Designing a nanobody against a Bradyrhizobium DUF4440 domain-containing protein

The target, a DUF4440 domain-containing protein: MTVEPLPTASAGVVEFFRDWLETFAGYVREVDYASARPLFHPDVLAFGTHNDVIPGLDQWVTTQWDNVWPKTTGFRFVLDQTSVLASSDGSMATVIAPWTSTGYHPDDSAFPRPGRATMIFSRNGDGWLCVHSHMSLNRGVPQASHANRPVKAR

The starting nanobody, numbered sequentially along its chain: EVQLLESGGGLVQPGGSLRLSCAASGRVPIIKSMAWFRQAPGKERELVSEIRNNGDIKYADSVKGRFTISRDNSKNTLYLQMNSLKPEDTAVYYCNAEVRIGDEVVDYWGQGTLVTVSS

This is the structural model for those sequences.
Amino acid sequence: MTVEPLPTASAGVVEFFRDWLETFAGYVREVDYASARPLFHPDVLAFGTHNDVIPGLDQWVTTQWDNVWPKTTGFRFVLDQTSVLASSDGSMATVIAPWTSTGYHPDDSAFPRPGRATMIFSRNGDGWLCVHSHMSLNRGVPQASHANRPVKAR
Amino acid sequence: EVQLLESGGGLVQPGGSLRLSCAASGRVPIIKSMAWFRQAPGKERELVSEIRNNGDIKYADSVKGRFTISRDNSKNTLYLQMNSLKPEDTAVYYCNAEVRIGDEVVDYWGQGTLVTVSS
């Protein structure tokens, strides 16, 4: 039995998701929820660094984004270590991406806050919506972060 | 499709300041870059400044230190703060956006706004 190669997405789809990731990371750095929301299905299922399964975008914003985005800085995906897989019919894609950010102790001193993401996308017309996001911190990274930046747009 | 509308141009004395705005509207959320270009009478259009979705910013040598590009994603608006203006800055200023549409990148342009720097 011959094992098929990984279903790596076409170059065009990879470029799309690289741009998606850079765009999303920019919204995280600006704490701009309103601009980020259209990137996600309203019923998105999420794992974050703070919570168990979170059903729906509104709940994900209030339980996870509020506890992470304004409390950290410098969020970026590591694009040269990012992989994109796609279903054979092109209806689904999976993005596997490490990321980095900066966390803050209660005394305002900084620490590296790297992690990883698995994000699943469903085709929606000519575009894509994220339907699942699994974010996790690397081993040993403190869960809590104590910056206090305002939400730019809800 | 993206629509771009510039504003903020006008007549200003040398050494003065202006702030240009470019409002973007449309349904495409993946804007790869936004930029200001300018075209003086009888000259070719040239890049003034660009801001990419990863945060990288570029300036033409002739405007470094005098112009500042910024973007407010919540208002879908690009800005250019122009200080210490010189007569050679006189031009029509155009807003440009590179938009990711599937596996293609498409450029959109505004109509332009005139900046005149004159005594």
């Amino acid at each position: 039995m011959t094992v098929e190669p990984l279903p790596t997405a076409s170059a065009g789809v990879v470029e799309f998701f690289r741009d998606w990731l850079e765009t999303f990371a920019g919204y995280v750095r600006e704490v701009d929820y309103a601009s980020a929301r259209p990137l996600f299905h309203p019923d998105v299922l999420a794992f974050g660094t703070h919570n168990d399964v979170i059903p729906g975008l509104d709940q994900w914003v209030t339980t996870q984004w509020d506890n992470v985005w304004p409390k950290t800085t410098g969020f970026r995906f590591v694009l040269d270590q990012t992989s994109v897989l796609a279903s054979s019919d092109g209806s689904m894609a999976t993005v596997i991406a490490p990321w980095t950010s900066t966390g803050y102790h209660p005394d305002d001193s900084a620490f590296p806050r790297p992690g990883r993401a698995t994000m699943i996308f469903s085709r929606n017309g000519d575009g894509w919506l994220c339907v699942h996001s699994h974010m996790s911190l690397n081993r040993g990274v403190p869960q809590a972060s104590h910056a206090n930046r305002p939400v730019k747009a809800r | 499709e993206v629509q771009l509308l510039e504003s903020g141009g006008g007549l200003v004395q040398p050494g003065g300041s202006l702030r240009l705005s470019c409002a973007a509207s449309g349904r495409v959320p993946i804007i790869k870059s936004m930029a200001w270009f300018r075209q003086a009478p009888g000259k070719e259009r040239e890049l003034v400044s660009e801001i990419r979705n990863n945060g990288d910013i570029k300036y033409a040598d002739s405007v470094k230190g005098r112009f500042t590009i910024s973007r407010d994603n919540s208002k879908n608006t690009l800005y250019l703060q122009m200080n210490s203006l010189k007569p050679e800055d006189t031009a029509v200023y155009y807003c440009n956006a590179e938009v990711r549409i599937g596996d293609e990148v498409v450029d959109y342009w505004g109509q332009g706004t005139l900046v005149t720097v004159s005594s």

All structures and outcomes here were predicted rather than measured, and real binding may differ.

The first variant carried the binder substitutions Ile30→Val, Asn53→Lys, Asn54→Lys and Gly102→Trp, and its predicted affinity was far lower than the starting design's. Ile30 in CDR1 had rested against the target's helical residues Phe16, Asp19, Trp20 and Thr23, while Asn53 and Asn54 in CDR2 had hydrogen-bonded to target Thr23 and Arg76. The variant could not be placed reliably, and no single substitution could be blamed.

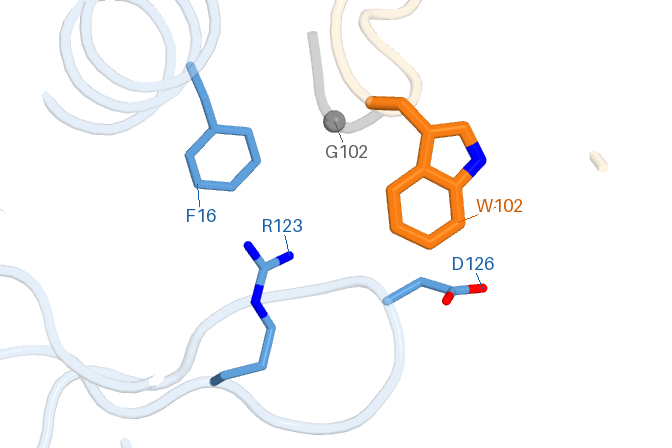
Gly102→Trp overlaid on the earlier pose, with the old residue gray, the new one orange, and target Phe16, Arg123 and Asp126 blue. Each close-up shows one of several predicted models, with close polar atoms joined by dashes; the text goes by what most predictions agree on, which may be fewer bonds.

Within the binder, Asp56→Ser left the predicted affinity about the same. Neither residue at this CDR2 position made steady contact with the target, and the starting design was kept.

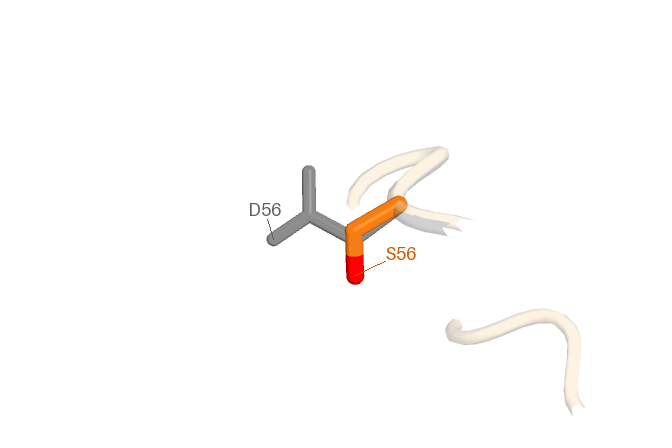
Asp56→Ser, with no target residue close enough to draw.

Modelled binding after Ile31→Gly, Lys32→Glu, Gly55→Ser and Asp103→Tyr was far worse than that of the starting design. No dependable complex emerged. Binder Lys32 had formed a salt bridge with target Asp19, so glutamate may have turned attraction into repulsion, though the other substitutions could also have contributed.

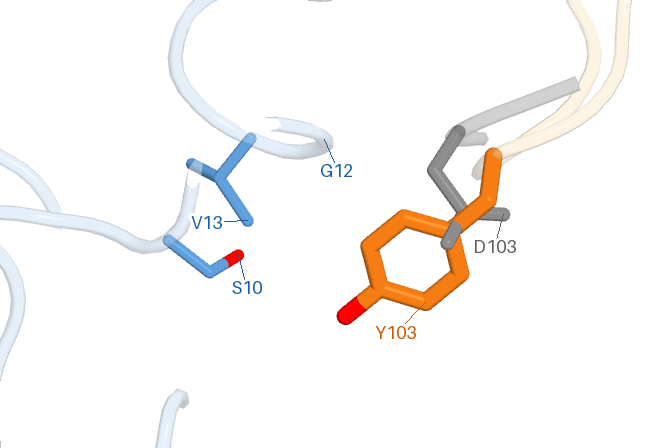
Asp103→Tyr overlaid on the earlier pose, near target Ser10, Gly12 and Val13.

The variant with Pro29→Leu, Lys32→Arg, Gly102→Ile and Glu104→Ser had higher predicted affinity and became the best design so far. In CDR3, Gly102 had only grazed target Gly12 and Phe16, whereas isoleucine lay against Phe16, Gly127 and Trp128. Binder Arg32 kept the salt bridge to target Asp19, positions 29 and 104 made no lasting contact, and binder Asn54 lost its packing against target Glu22. Burying a hydrophobic side chain beside aromatic rings plausibly helped, but that substitution was not tested alone.

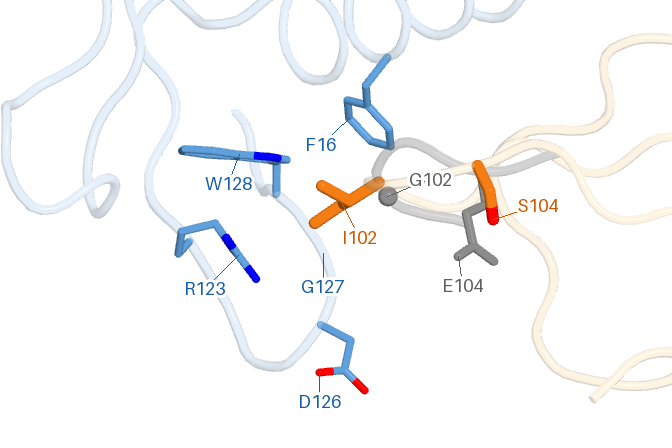
Gly102→Ile and Glu104→Ser, with target Phe16, Gly127 and Trp128.

In this new background, Arg32→Pro and Arg100→Thr sharply decreased the predicted affinity. Both arginines had formed salt bridges with target Asp19, and Arg100 had also lain along target Glu15 and Phe16. The variant had no reliable pose, probably because this acidic patch had lost its positive partners, although proline may also have distorted CDR1.

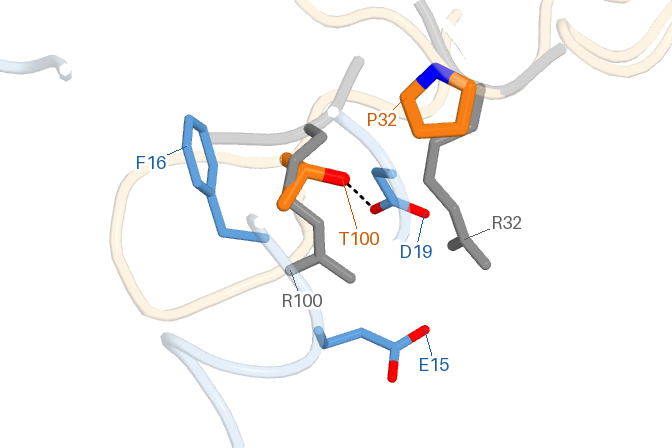
Arg100→Thr and Arg32→Pro beside target Glu15, Phe16 and Asp19.

Binding after Ile30→Leu and Asn53→Gln was predicted to be worse than that of the best design so far. Leucine still met target Phe16, Trp20 and Thr23 but lost Asp19, while glutamine settled against Glu22, which asparagine had only brushed. The binder's framework residue Asn73 shifted its packing from target Tyr27 to Glu30. Isoleucine's branching may fit this helix better, though the two substitutions were not separated.

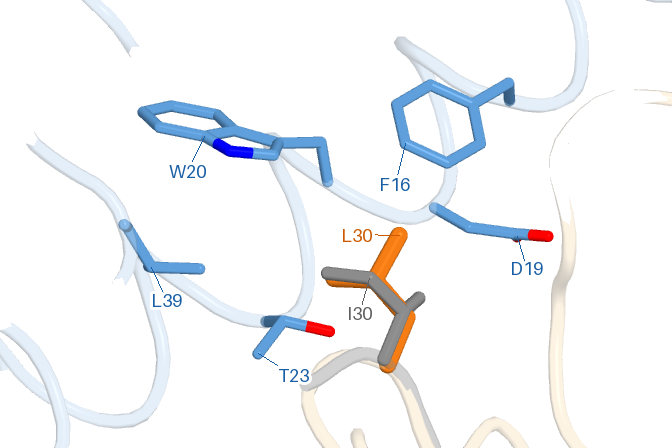
Ile30→Leu among target Phe16, Asp19, Trp20 and Thr23.

For the variant with Ile30→Pro and Ile102→Leu, computed affinity was far lower. Both isoleucines had packed against target Phe16 and its surroundings. Proline restricts the backbone and leucine branches differently, so either could have spoiled the fit, but there was no trustworthy structure to show how.

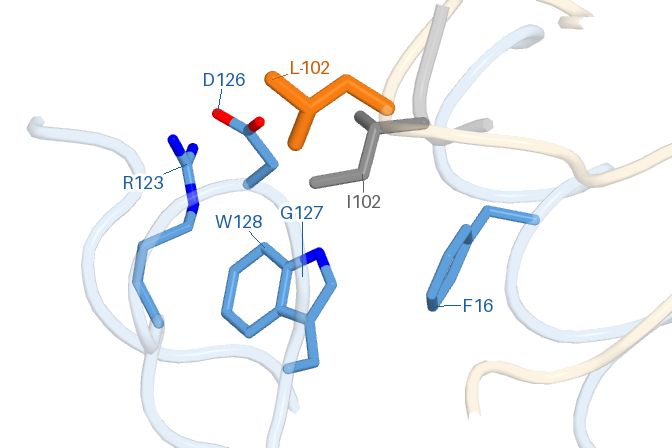
Ile102→Leu near target Phe16, Gly127 and Trp128.

Together, Ile30→Phe, Arg32→Thr, Asn54→Lys and Ile101→Phe greatly decreased the binder's expected affinity. Its placement became uncertain. Threonine could not replace the salt bridge to target Asp19, a ring at position 30 may have crowded the helix, and lysine may have been repelled by target Arg76.

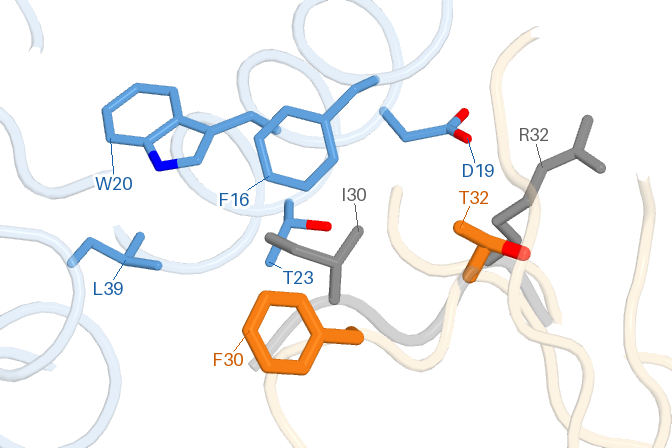
Ile30→Phe and Arg32→Thr overlaid on the earlier pose, near target Phe16, Asp19 and Trp20.

Predicted binding after Ile30→Thr, Asn53→Asp, Arg100→Asp and Ile102→Val was far worse than that of the best design so far. No convincing pose was found. The new carboxylates would have faced target Glu15, Asp19 and Glu22, and both hydrophobic contact residues had shrunk, so repulsion and poorer packing were each plausible causes.

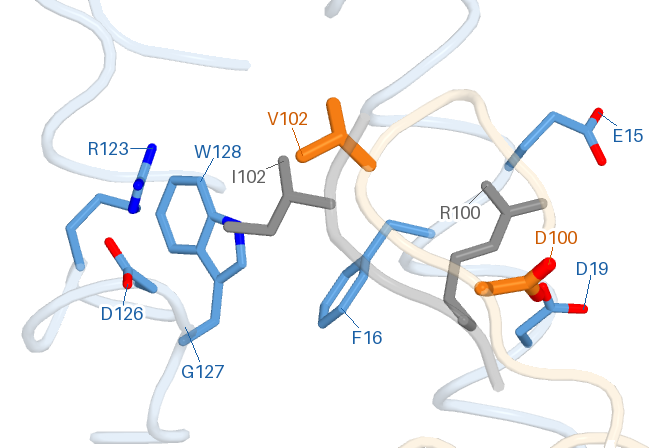
Ile102→Val and Arg100→Asp overlaid on the earlier pose, near target Glu15, Phe16, Asp19 and Trp128.

The Ile101→Arg variant had higher predicted affinity and was carried forward. Both side chains only skimmed target Phe16, so their contacts did not explain the gain. An added positive charge may have suited the acidic surface nearby.

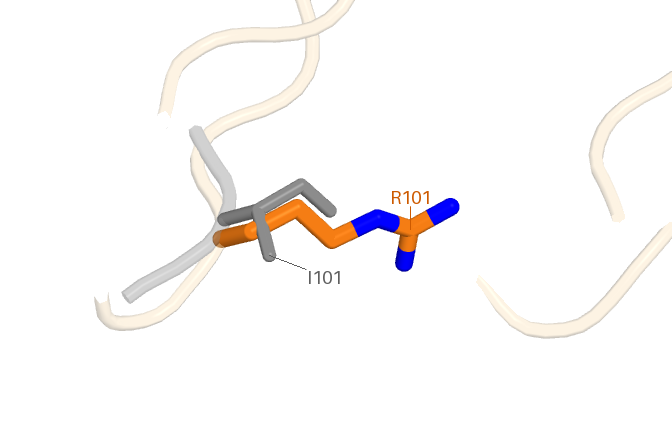
Ile101→Arg, with no target residue close enough to draw.

Within this binder, Ile31→Ser and Arg100→Tyr decreased the modelled affinity. Position 31 stayed marginal. Tyrosine kept the packing against target Glu15, Phe16 and Asp19, but offered Asp19 a hydrogen bond in place of a salt bridge, and binder Arg32 switched to Glu15. In CDR2, Asn53 gained contacts with target Asp19 and Thr23, while Asn54 lost its bond to Arg76. Packing alone apparently could not replace the charge pairing at Asp19.

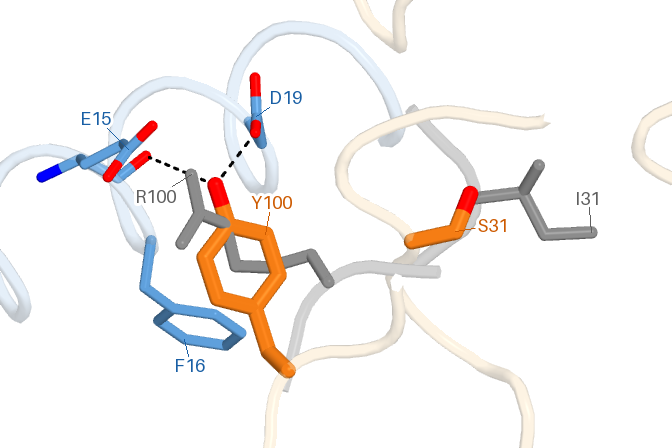
Arg100→Tyr and Ile31→Ser beside target Glu15, Phe16 and Asp19.

After Leu29→Phe, Arg32→Lys, Asn53→Thr and Ile102→Ala, computed binding was far worse than that of the best design so far. Position 29 still touched target Pro38. Lys32 made no salt bridge to target Asp19, although it had in the starting design, and CDR2 lost its hydrogen bonds to Asp19 and Arg76. Alanine no longer reached target Phe16 or Trp128. Its new backbone hydrogen bond to target Asp126 evidently did not compensate, nor did new salt bridges from binder Arg101 and Asp103 to target Asp126 and Arg123.

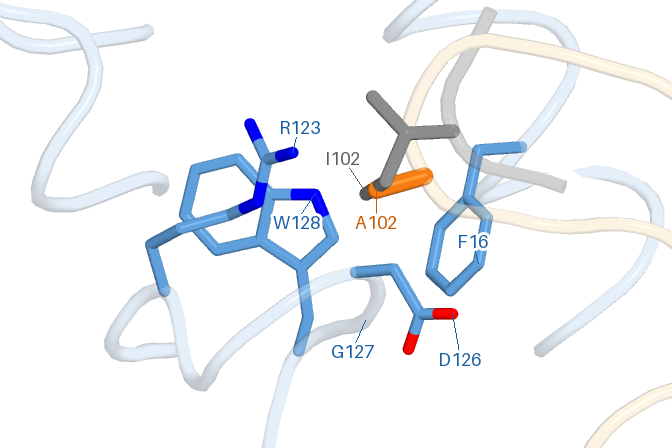
Ile102→Ala near target Phe16, Arg123, Asp126 and Trp128.

The variant with Arg32→Gln and Ile102→Val had lower predicted affinity. Glutamine held target Asp19 by a hydrogen bond instead of a salt bridge. The shorter valine kept target Arg123 and Gly127 but lost Phe16, Asp126 and Trp128. Either the missing charge or the reduced reach could have been responsible.

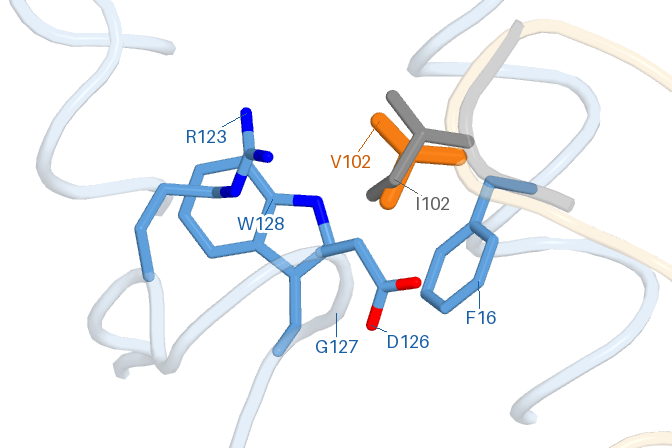
Ile102→Val near target Phe16, Arg123, Gly127 and Trp128.

Introducing Ile30→Leu, Arg32→Glu, Asn54→Arg and Gly55→Lys steeply decreased the expected affinity. The complex could not be modelled with confidence. Judging from the previous pose, glutamate would have faced target Asp19 and arginine would have sat near target Arg76, bringing like charges together in both places.

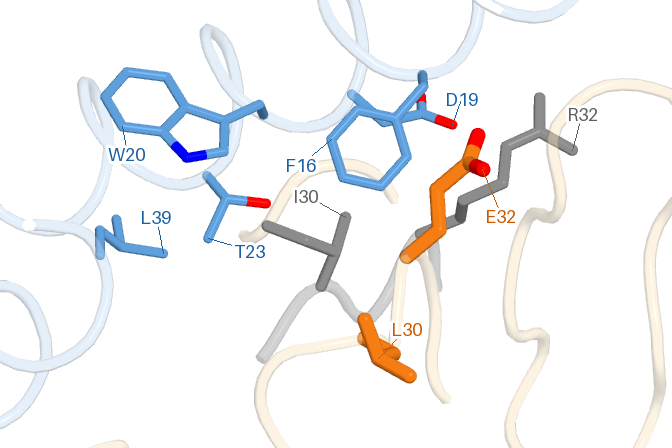
Ile30→Leu and Arg32→Glu overlaid on the earlier pose, near target Phe16, Asp19 and Trp20.

Binding after Asn53→Leu and Arg100→Lys was predicted to be far worse than that of the best design so far. The variant found no settled position. Leucine could not reproduce Asn53's hydrogen bond to the backbone of target Asp19. Lysine kept the charge but lacked arginine's broad, flat guanidinium group, which may matter against that same aspartate.

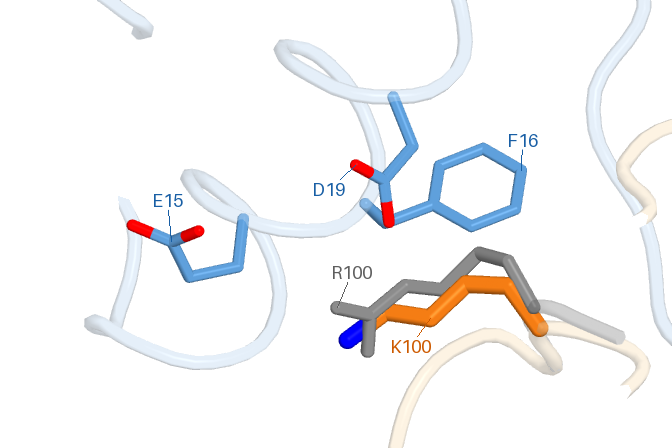
Arg100→Lys beside target Glu15, Phe16 and Asp19.

The variant with Met34→Leu and Lys58→Asn had higher predicted affinity, and both substitutions were kept. Neither position contacted the target steadily, before or after. In the binder's framework, Asn73 gained a hydrogen bond to target Asp32 and left Tyr27, while Asp72 lost its salt bridge to target Lys152. These shifts did not clearly explain the gain, which may have come indirectly through loop shape.

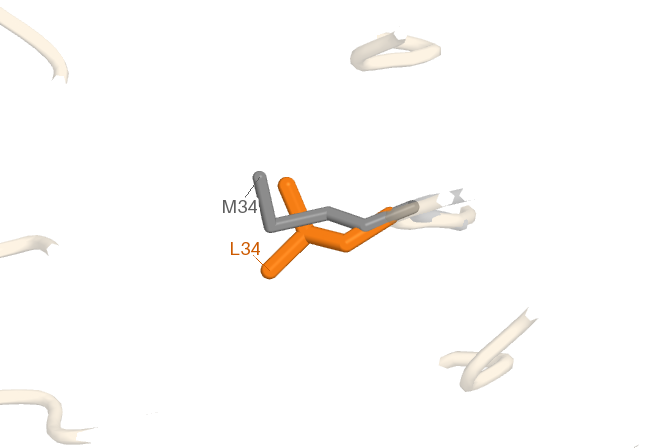
Met34→Leu, with no target residue close enough to draw.

That variant was the best overall and was predicted, in a confidently modelled complex, to bind far better than the start. It carried Pro29→Leu, Lys32→Arg, Met34→Leu, Lys58→Asn, Ile101→Arg, Gly102→Ile and Glu104→Ser.

Its sequence: EVQLLESGGGLVQPGGSLRLSCAASGRVLIIRSLAWFRQAPGKERELVSEIRNNGDINYADSVKGRFTISRDNSKNTLYLQMNSLKPEDTAVYYCNAEVRRIDSVVDYWGQGTLVTVSS

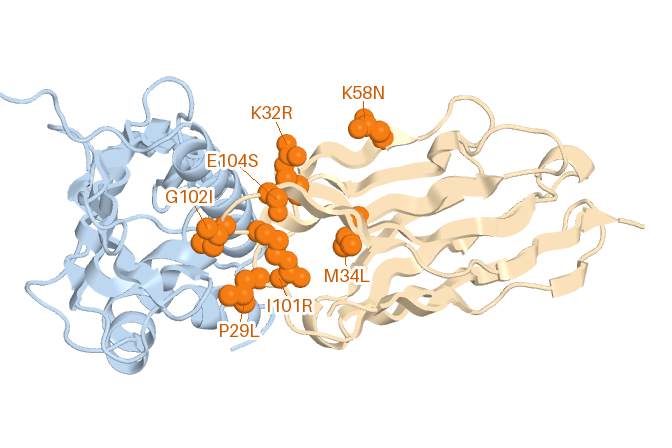
The final complex, with the target pale blue, the binder pale orange and the substituted side chains as orange spheres.

For this target, the predictions favored arginines at binder positions 32 and 100, both paired with target Asp19. They also favored isoleucine at 30, against target Phe16, Asp19, Trp20 and Thr23, and at 102, against target Arg123, Asp126, Gly127 and Trp128. Neutral polar residues completed the interface, with binder Asn53 against target Glu22, Asn54 making backbone hydrogen bonds with target Arg29 and Arg76, and Asn73 bonded to target Glu30 and Asp32. Arginine at 101, and Leu34 together with Asn58, helped despite little or no direct contact.

The predictions disfavored variants that removed or reversed the positive charges facing target Asp19, reshaped or shortened either isoleucine, or replaced binder Asn53 or Asn54. Each of those losses involved several substitutions at once, so the cost of any one remained an inference.